# Fitting a Minibinder to an ASCH Domain Protein

An aspartate in a surface loop marked the binding site on the target, an ASCH domain-containing protein from Bdellovibrio. Facing it was a helical minibinder of 85 residues. All structures and binding outcomes described here were computed, and none was measured.

Target sequence: MTYAESVTKMWQTYHEALGVLVPAAIVADSFSDNPQEATELSVLVDKGVKRATASALWSFEKTSTEIPAVGGIFIVTDGKGEAVCIVKTTKVSIIPFNEISEDNAFTEGEGDKSLKYWRRVHIEFYKRQFAPLGLTFEETMPIVFEEFEKVFP

Starting binder: GWEELLKRFRELFDEYFGPSLRMRIKAYILYQQVKEQLQRGELTRESLREMLYELFGARVPDEEEFEEIFEELLEVVEEFIRENQ

Here is the predicted structure of the unmutated complex.
Amino acid sequence: MTYAESVTKMWQTYHEALGVLVPAAIVADSFSDNPQEATELSVLVDKGVKRATASALWSFEKTSTEIPAVGGIFIVTDGKGEAVCIVKTTKVSIIPFNEISEDNAFTEGEGDKSLKYWRRVHIEFYKRQFAPLGLTFEETMPIVFEEFEKVFP
Amino acid sequence: GWEELLKRFRELFDEYFGPSLRMRIKAYILYQQVKEQLQRGELTRESLREMLYELFGARVPDEEEFEEIFEELLEVVEEFIRENQ
């Protein structure tokens, strides 16, 4: 994997500041494949406004992907793949979709931060993601609600 | 078999993008598209390249790296075809 120089530099600088060996495997990602959206979300994370992300447990299961663990870190990138900040997972909750709260939506920090906005956007998103996976959206489906905090810079 | 091809796709894309949920969803979708075209006898080098580009192109702006991934993907598919004739 070839990362932008900003990503490799941030990964190195962070671990050296902690006084630990730099892990060979860099963990970096953006919050969207759409470049403008990825940049907008990265700004929200950098400002401490977006402090969570919500993923479908069924998608992790379908793809044999492990859910995030508390203490995990990754570099958040913008729509050009440039490093913005490092976040560390502080809490992981499995919450039925219809039990996602106003506080959860506010913590995720997208749009106007309301539950109404959160539900509309996520229903549309999960239906699109589920179609090629052969899954069907359900109000009771389990959501992996990952909370995180910016830890660098 | 098909499960082995999916496993090889997962391993290839994990190597380039890591085992993230979003990238693994894309790898699964690519696998399904390739399987469908193989079953219909429609898969070509060009169709495989187009499918890879549509799913992963935004994440690989460097043309040289994209071509490297494509050539490895092509080799995985060609090996599968040879092993399953």

That aspartate, Asp29, shared its loop with Asp33, and the binder met the pair with Arg22, Lys26 and Arg59. The binder's second helix also lay against the target's Ser59–Thr65 segment and a helical patch comprising Gln129, Pro132 and Leu133. Each step edited the working design, the best binder so far, and was judged against it.

## The edges of the interface

Step 1 made the edit Glu65Gln in helix 4, and predicted binding was essentially unchanged. The glutamate had only grazed target Met1, and the neutral amide found no lasting partner, suggesting that this charge mattered little. The edit was not kept.

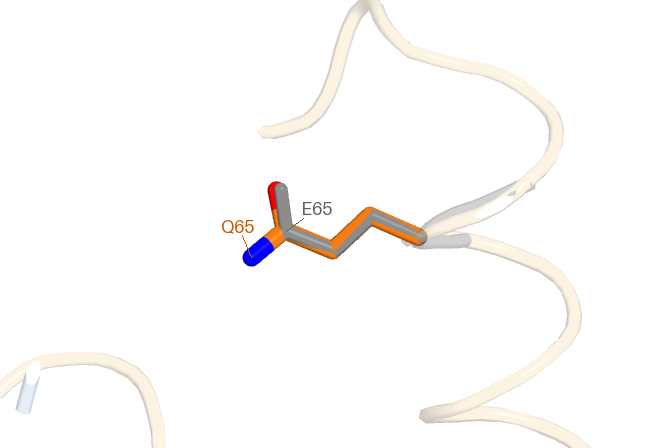
Glu65Gln, with the old binder laid onto the new pose, the old side chain gray and the new orange; target residues, blue elsewhere, are too distant to appear. In every panel, a dashed line is a polar contact in that particular model; the text follows the consensus of the predictions, so the two can differ.

In step 2, Leu6Phe in helix 1 outperformed the working design in silico. Leucine had made no steady contact, whereas phenylalanine rested against target Thr63. The larger ring probably bridged a gap to the threonine, whose methyl group offers some nonpolar surface. Phe6 was carried forward.

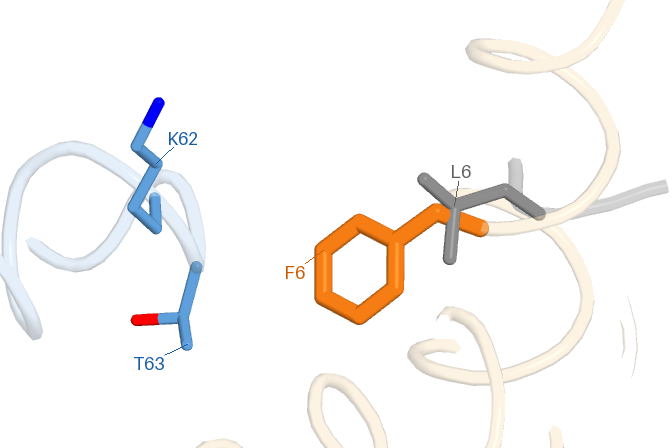
Leu6Phe beside target Lys62 and Thr63.

Step 3 combined Phe6Leu, Arg10Lys and Glu15Tyr in helix 1 with Ile29Ala in helix 2, and was predicted to bind worse. The reversion gave up the packing on target Thr63, and Lys10 lacked arginine's hydrogen bonds to the target backbone at Thr63 and Ser64. Alanine reached target Pro132 but not Leu133. Given step 2, losing phenylalanine probably contributed.

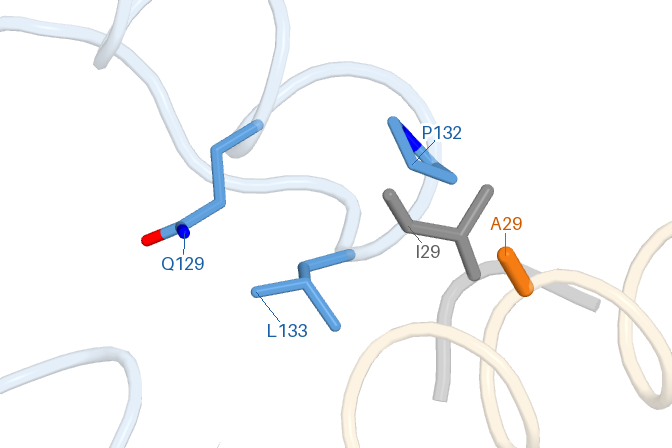
Ile29Ala near target Gln129, Pro132 and Leu133.

The single edit of step 4, Ala58Glu in helix 3, underperformed severely in silico. Alanine had brushed target Asp33, and the variant could not be placed reliably. Neighboring carboxylates can repel, but so faint a contact did not explain so large a loss.

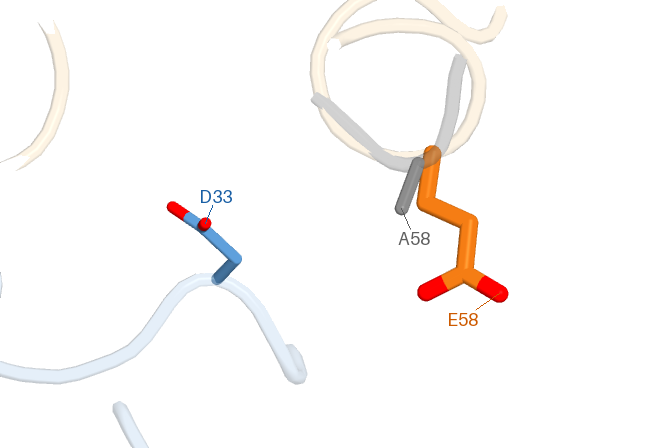
Ala58Glu near target Asp33, with the variant laid onto the earlier design's pose.

## Helix 2 and the target's threonines

With Phe6Gln, Glu15Leu, Met23Ile and Arg24Val, step 5 was predicted to bind far worse. Glutamine lost the ring's contact with target Thr63. In helix 2, Val24 still touched that residue but had no polar group to replace arginine's hydrogen bond to target Thr65. Either loss may have mattered, while contacts at binder positions 15 and 23 changed little.

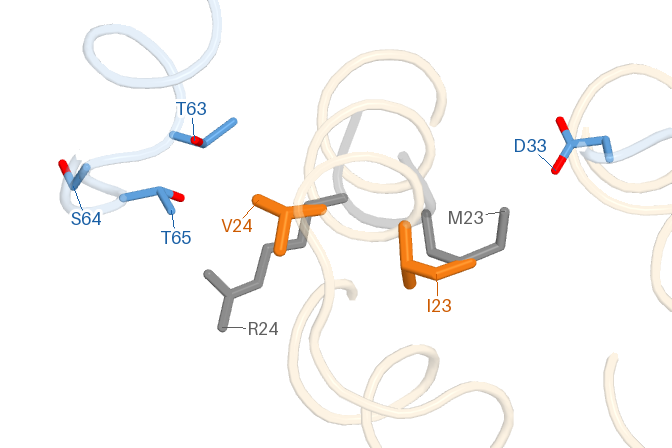
Arg24Val and Met23Ile with target Asp33, Thr63, Ser64 and Thr65.

Step 6 introduced Arg10Ser, Tyr16Val, Gly18Tyr and Tyr28Trp, and also fell far behind in silico. Serine was presumably too short to reach the target backbone at Thr63 and Ser64. Trp28 in helix 2 kept target Lys62 and Leu133 but lost Trp58. In the binder's loop, Tyr18 gained packing against target Tyr3 and Ile26, evidently without rescuing the combination.

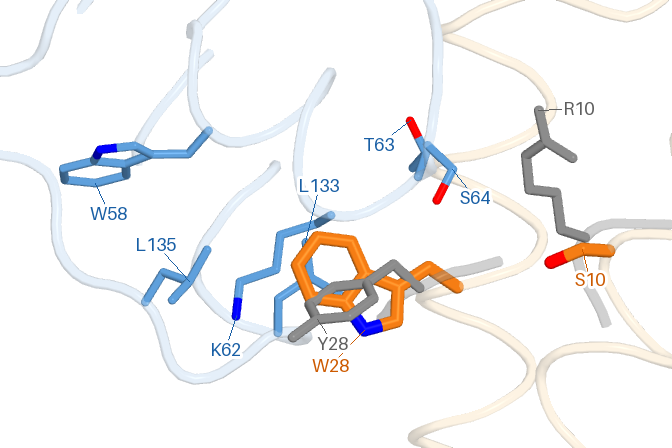
Tyr28Trp and Arg10Ser among target Trp58, Lys62, Thr63, Ser64 and Leu133.

Glu15Asp, Ser20Ala, Arg22Tyr and Arg24Pro made up step 7, whose predicted binding was much worse. No dependable pose emerged. The edits removed the hydroxyl bonded to target Asp29 and the charge paired with both Asp29 and Asp33. Proline, which lacks a backbone amide hydrogen, may also have disturbed helix 2.

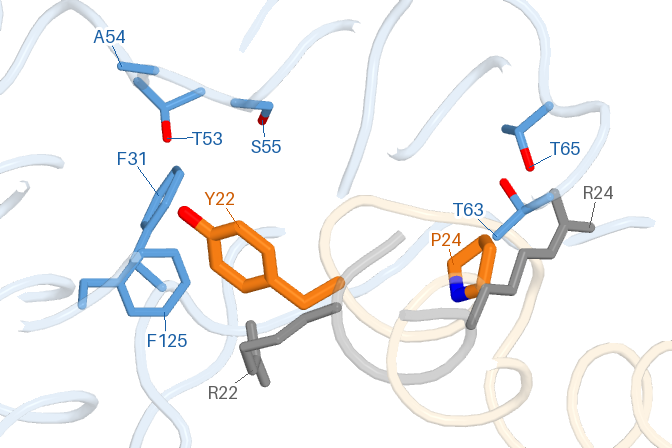
Arg22Tyr and Arg24Pro with target residues including Phe31, Thr53, Thr63 and Thr65.

Step 8 tried Arg24Trp, Ile25Lys, Lys26Trp and Arg59Trp, and underperformed by a wide margin in silico. Its placement was likewise uncertain. Tryptophan could not reproduce the salt bridges from Lys26 to target Asp33 or from Arg59, in helix 3, to target Asp29. Lysine, meanwhile, put a charge where isoleucine had nestled against target Ser59 and Gln129. Lost charge pairing and excess bulk were both plausible causes.

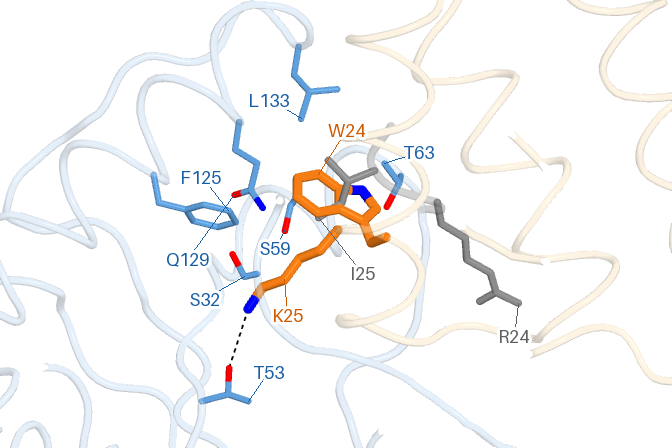
Arg24Trp and Ile25Lys with target residues including Ser59, Thr63, Gln129 and Leu133.

In step 9, Glu15Leu, Leu21Tyr, Met23Val and Arg24Ala gave a design predicted to bind far worse. Leu21 in helix 2 had fitted against target Ser59, Phe60 and Thr65, and the larger tyrosine lost Ser59. Alanine could not hydrogen-bond to target Thr65, and the unedited Arg22 let go of target Ser30, suggesting that the disturbance spread.

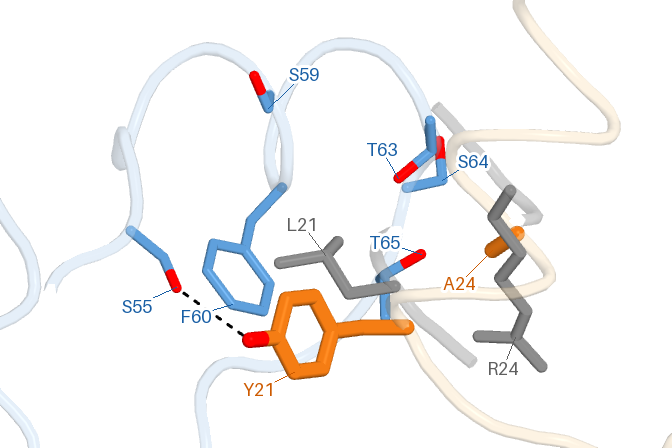
Leu21Tyr and Arg24Ala beside target Ser59, Phe60, Thr63 and Thr65.

Step 10 brought Arg10Lys, Ser20Thr, Arg24His and Glu65Asp, and was predicted to bind better. This time Lys10 kept the hydrogen bonds to the target backbone. Thr20, in the loop before helix 2, retained the bond to target Asp29 and, being one methyl group larger, also packed against it. His24 preserved the bond to target Thr65 while lying against both Thr63 and Thr65. Asp65 merely skimmed target Met1.

Nearby, binder Tyr16 and Phe17 gained backbone hydrogen bonds to target Thr2 and Tyr3. Adding packing while preserving polar bonds probably helped, although no edit was isolated. All four entered the working design.

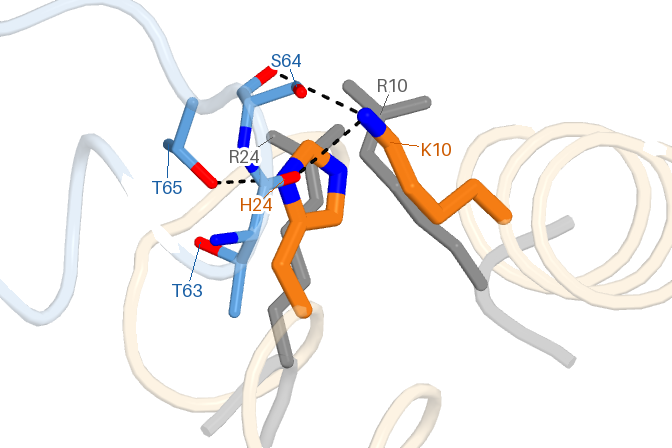
Arg24His and Arg10Lys against target Thr63, Ser64 and Thr65.

## The nonpolar contacts and the acidic loop

Ile29Val, in step 11, left predicted binding about level. Both branched side chains rested on target Pro132, so isoleucine's extra carbon seemed dispensable. The working design retained Ile29.

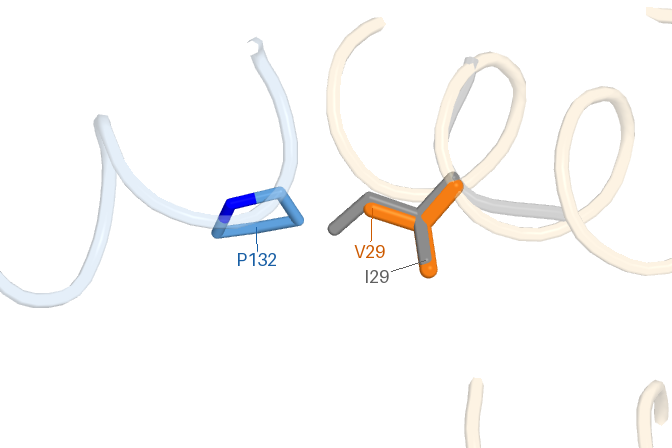
Ile29Val next to target Pro132.

Step 12 combined Phe17Tyr, Leu21Trp, Arg22Glu and Asp65Gly, and greatly underperformed in silico. The complex could not be modelled with confidence. Arg22 had bridged target Asp29 and Asp33 while hydrogen-bonding to Ser30, so glutamate likely turned attraction into repulsion. Tryptophan may also have crowded the space beside target Phe60.

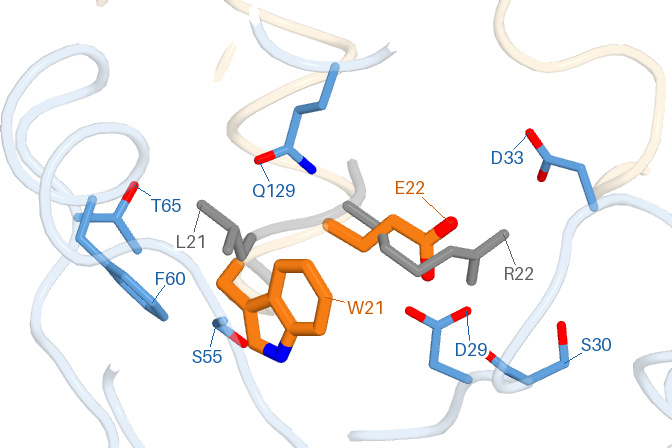
Leu21Trp and Arg22Glu with target Asp29, Ser30, Asp33 and Phe60.

After Tyr16Leu, His24Met, Arg59Lys and Asp65Ala in step 13, the binder was predicted to bind far worse. Leu16 lost tyrosine's hold on target Thr2, and methionine lost histidine's contacts with target Thr65. Lys59, though still positive, no longer formed a salt bridge with target Asp29. Arginine's longer reach and broad guanidinium group may have suited that position better.

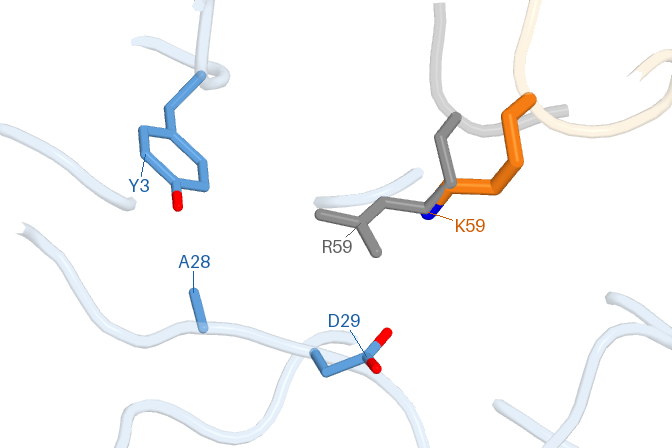
Arg59Lys near target Tyr3, Ala28 and Asp29.

Step 14 made the edits Phe6His, Tyr16His, Leu21Tyr and Asp65Glu, and computed binding dropped steeply. The pose shifted, with Tyr21 keeping target Phe60 but trading Ser59 and Thr65 for Pro68 and a hydrogen bond to Glu146. His6 scarcely reached target Thr63, and Lys10 lost its bonds to the target backbone. As in step 9, tyrosine may have been too large for leucine's place.

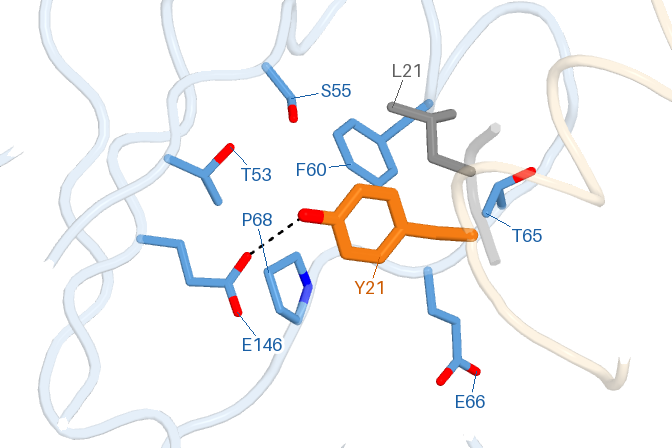
Leu21Tyr among target Phe60, Thr65, Pro68 and Glu146.

Phe6Met, Leu21Met, Arg22Met and Arg59Asn followed in step 15, underperforming heavily in silico. Met21 still lay against target Ser59 and Phe60, but Met6 had no stable partner. Neutral residues at binder positions 22 and 59 could not form salt bridges, and even Lys26 lost its bridge to target Asp33. Packing alone apparently could not satisfy the acidic loop.

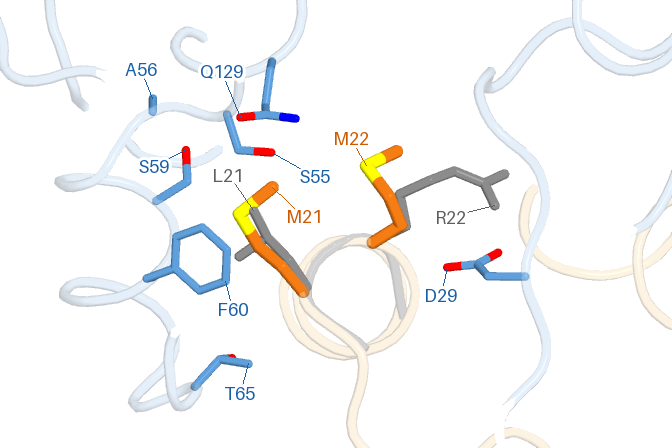
Leu21Met and Arg22Met with target Asp29, Ser55, Ser59 and Phe60.

## The loop's rim and the target's amino terminus

Step 16 combined Glu15Arg, Gln32Glu, Ala58Glu and Ile81Val, and outperformed the working design in silico. Arg15, Glu32 and Val81, in helices 1, 2 and 4, made no persistent target contact. Glu58 lightly touched target Asp33 and Pro35, and Arg22 regained packing against target Ser32.

These contacts did not readily explain the gain. Ala58Glu alone had fared very poorly in step 4, so its effect seemed to depend on the surrounding sequence. All four edits were carried forward.

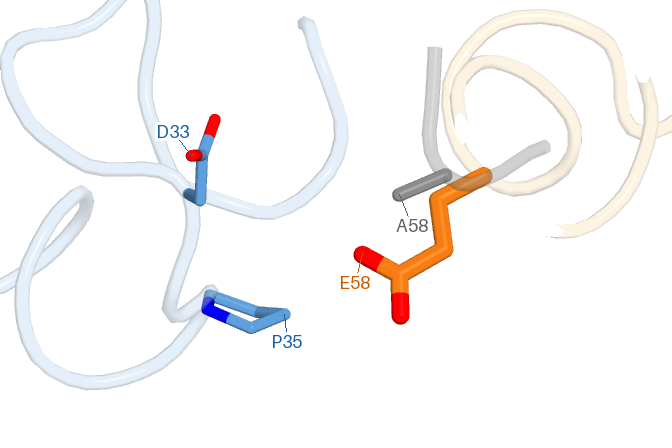
Ala58Glu beside target Asp33 and Pro35.

In step 17, Arg15Val, Gly18Ile, Arg22Lys and Lys26Asn produced a variant predicted to bind much worse. Lys22 kept a salt bridge to target Asp29, but neither it nor Asn26 paired with Asp33. Ile18 settled against target Tyr3 and Ile26–Ala28, while binder Phe17 and Thr20 lost their hydrogen bonds. The new packing probably could not repay these polar losses.

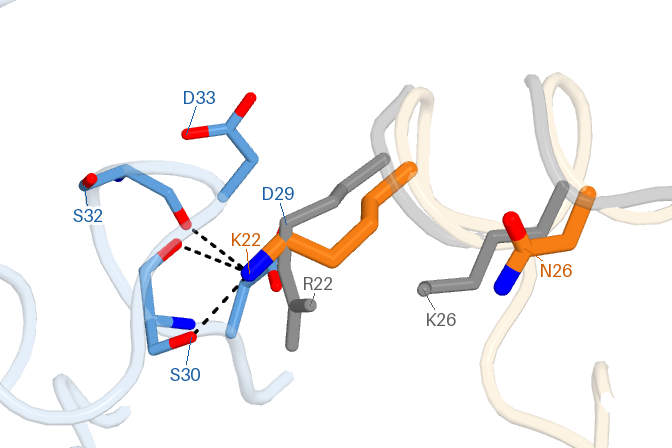
Arg22Lys and Lys26Asn facing target Asp29, Ser30, Ser32 and Asp33.

Step 18 introduced Lys10Met, Phe17Gln, Leu21Phe and Arg59Gln, and sharply underperformed in silico. In a shifted pose, Phe21 still met target Ser59 and Phe60. However, Met10 lost the bonds to target Thr63 and Ser64, Gln17 the bond to target Tyr3, and Gln59 the salt bridge to target Asp29. Releasing these anchors together may have let the binder slide.

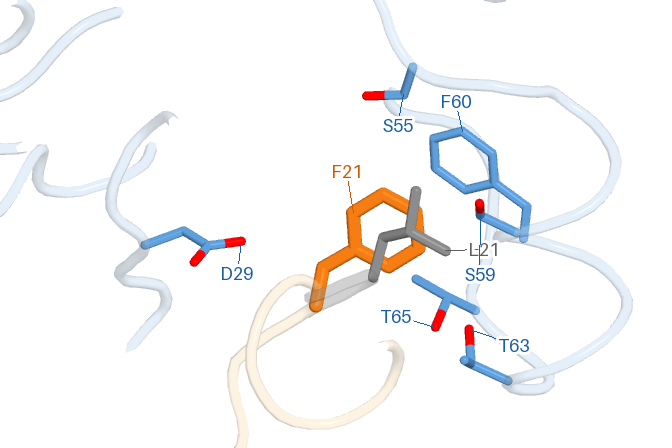
Leu21Phe with target Asp29, Ser59, Phe60 and Thr65.

## The interface as a whole

The design from step 16 was the best overall. It had a confidently modelled interface and was predicted to bind far better than the starting binder. It carried Leu6Phe, Arg10Lys, Glu15Arg, Ser20Thr, Arg24His, Gln32Glu, Ala58Glu, Glu65Asp and Ile81Val.

Final binder: GWEELFKRFKELFDRYFGPTLRMHIKAYILYEQVKEQLQRGELTRESLREMLYELFGERVPDEEDFEEIFEELLEVVEEFVRENQ

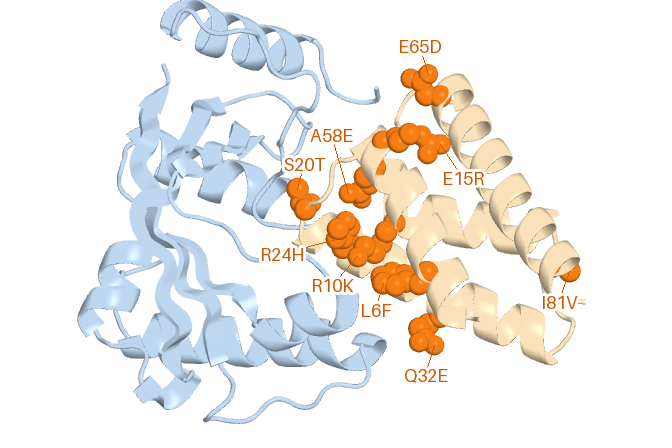
The final complex, with the target pale blue, the binder pale orange and side chains that differ from the start as orange spheres.

The predictions favored positive charge opposite the target's acidic loop: Arg22 spanning Asp29 and Asp33, Lys26 facing Asp33, and Arg59 facing Asp29, supported by a small hydroxyl residue at binder position 20. Along target Thr63–Thr65, they favored phenylalanine at position 6, the only edit to improve predicted binding on its own, a long hydrogen-bond donor at 10, and a residue at 24 that both packed and hydrogen-bonded, as histidine did.

The preferred packing face had Leu21 against target Ser59 and Phe60, with Ile25, Tyr28 and either isoleucine or valine at 29 covering the Gln129–Leu133 patch. Binder Tyr16 and Phe17 held the target's amino terminus.

Although the evidence came from combined edits, the predictions argued against neutralizing or reversing the charges facing the loop, exchanging Arg22 or Arg59 for lysine, placing bulky residues at 18 or aromatic rings at 21, and stripping the hydrogen-bonding groups from positions 10 and 24.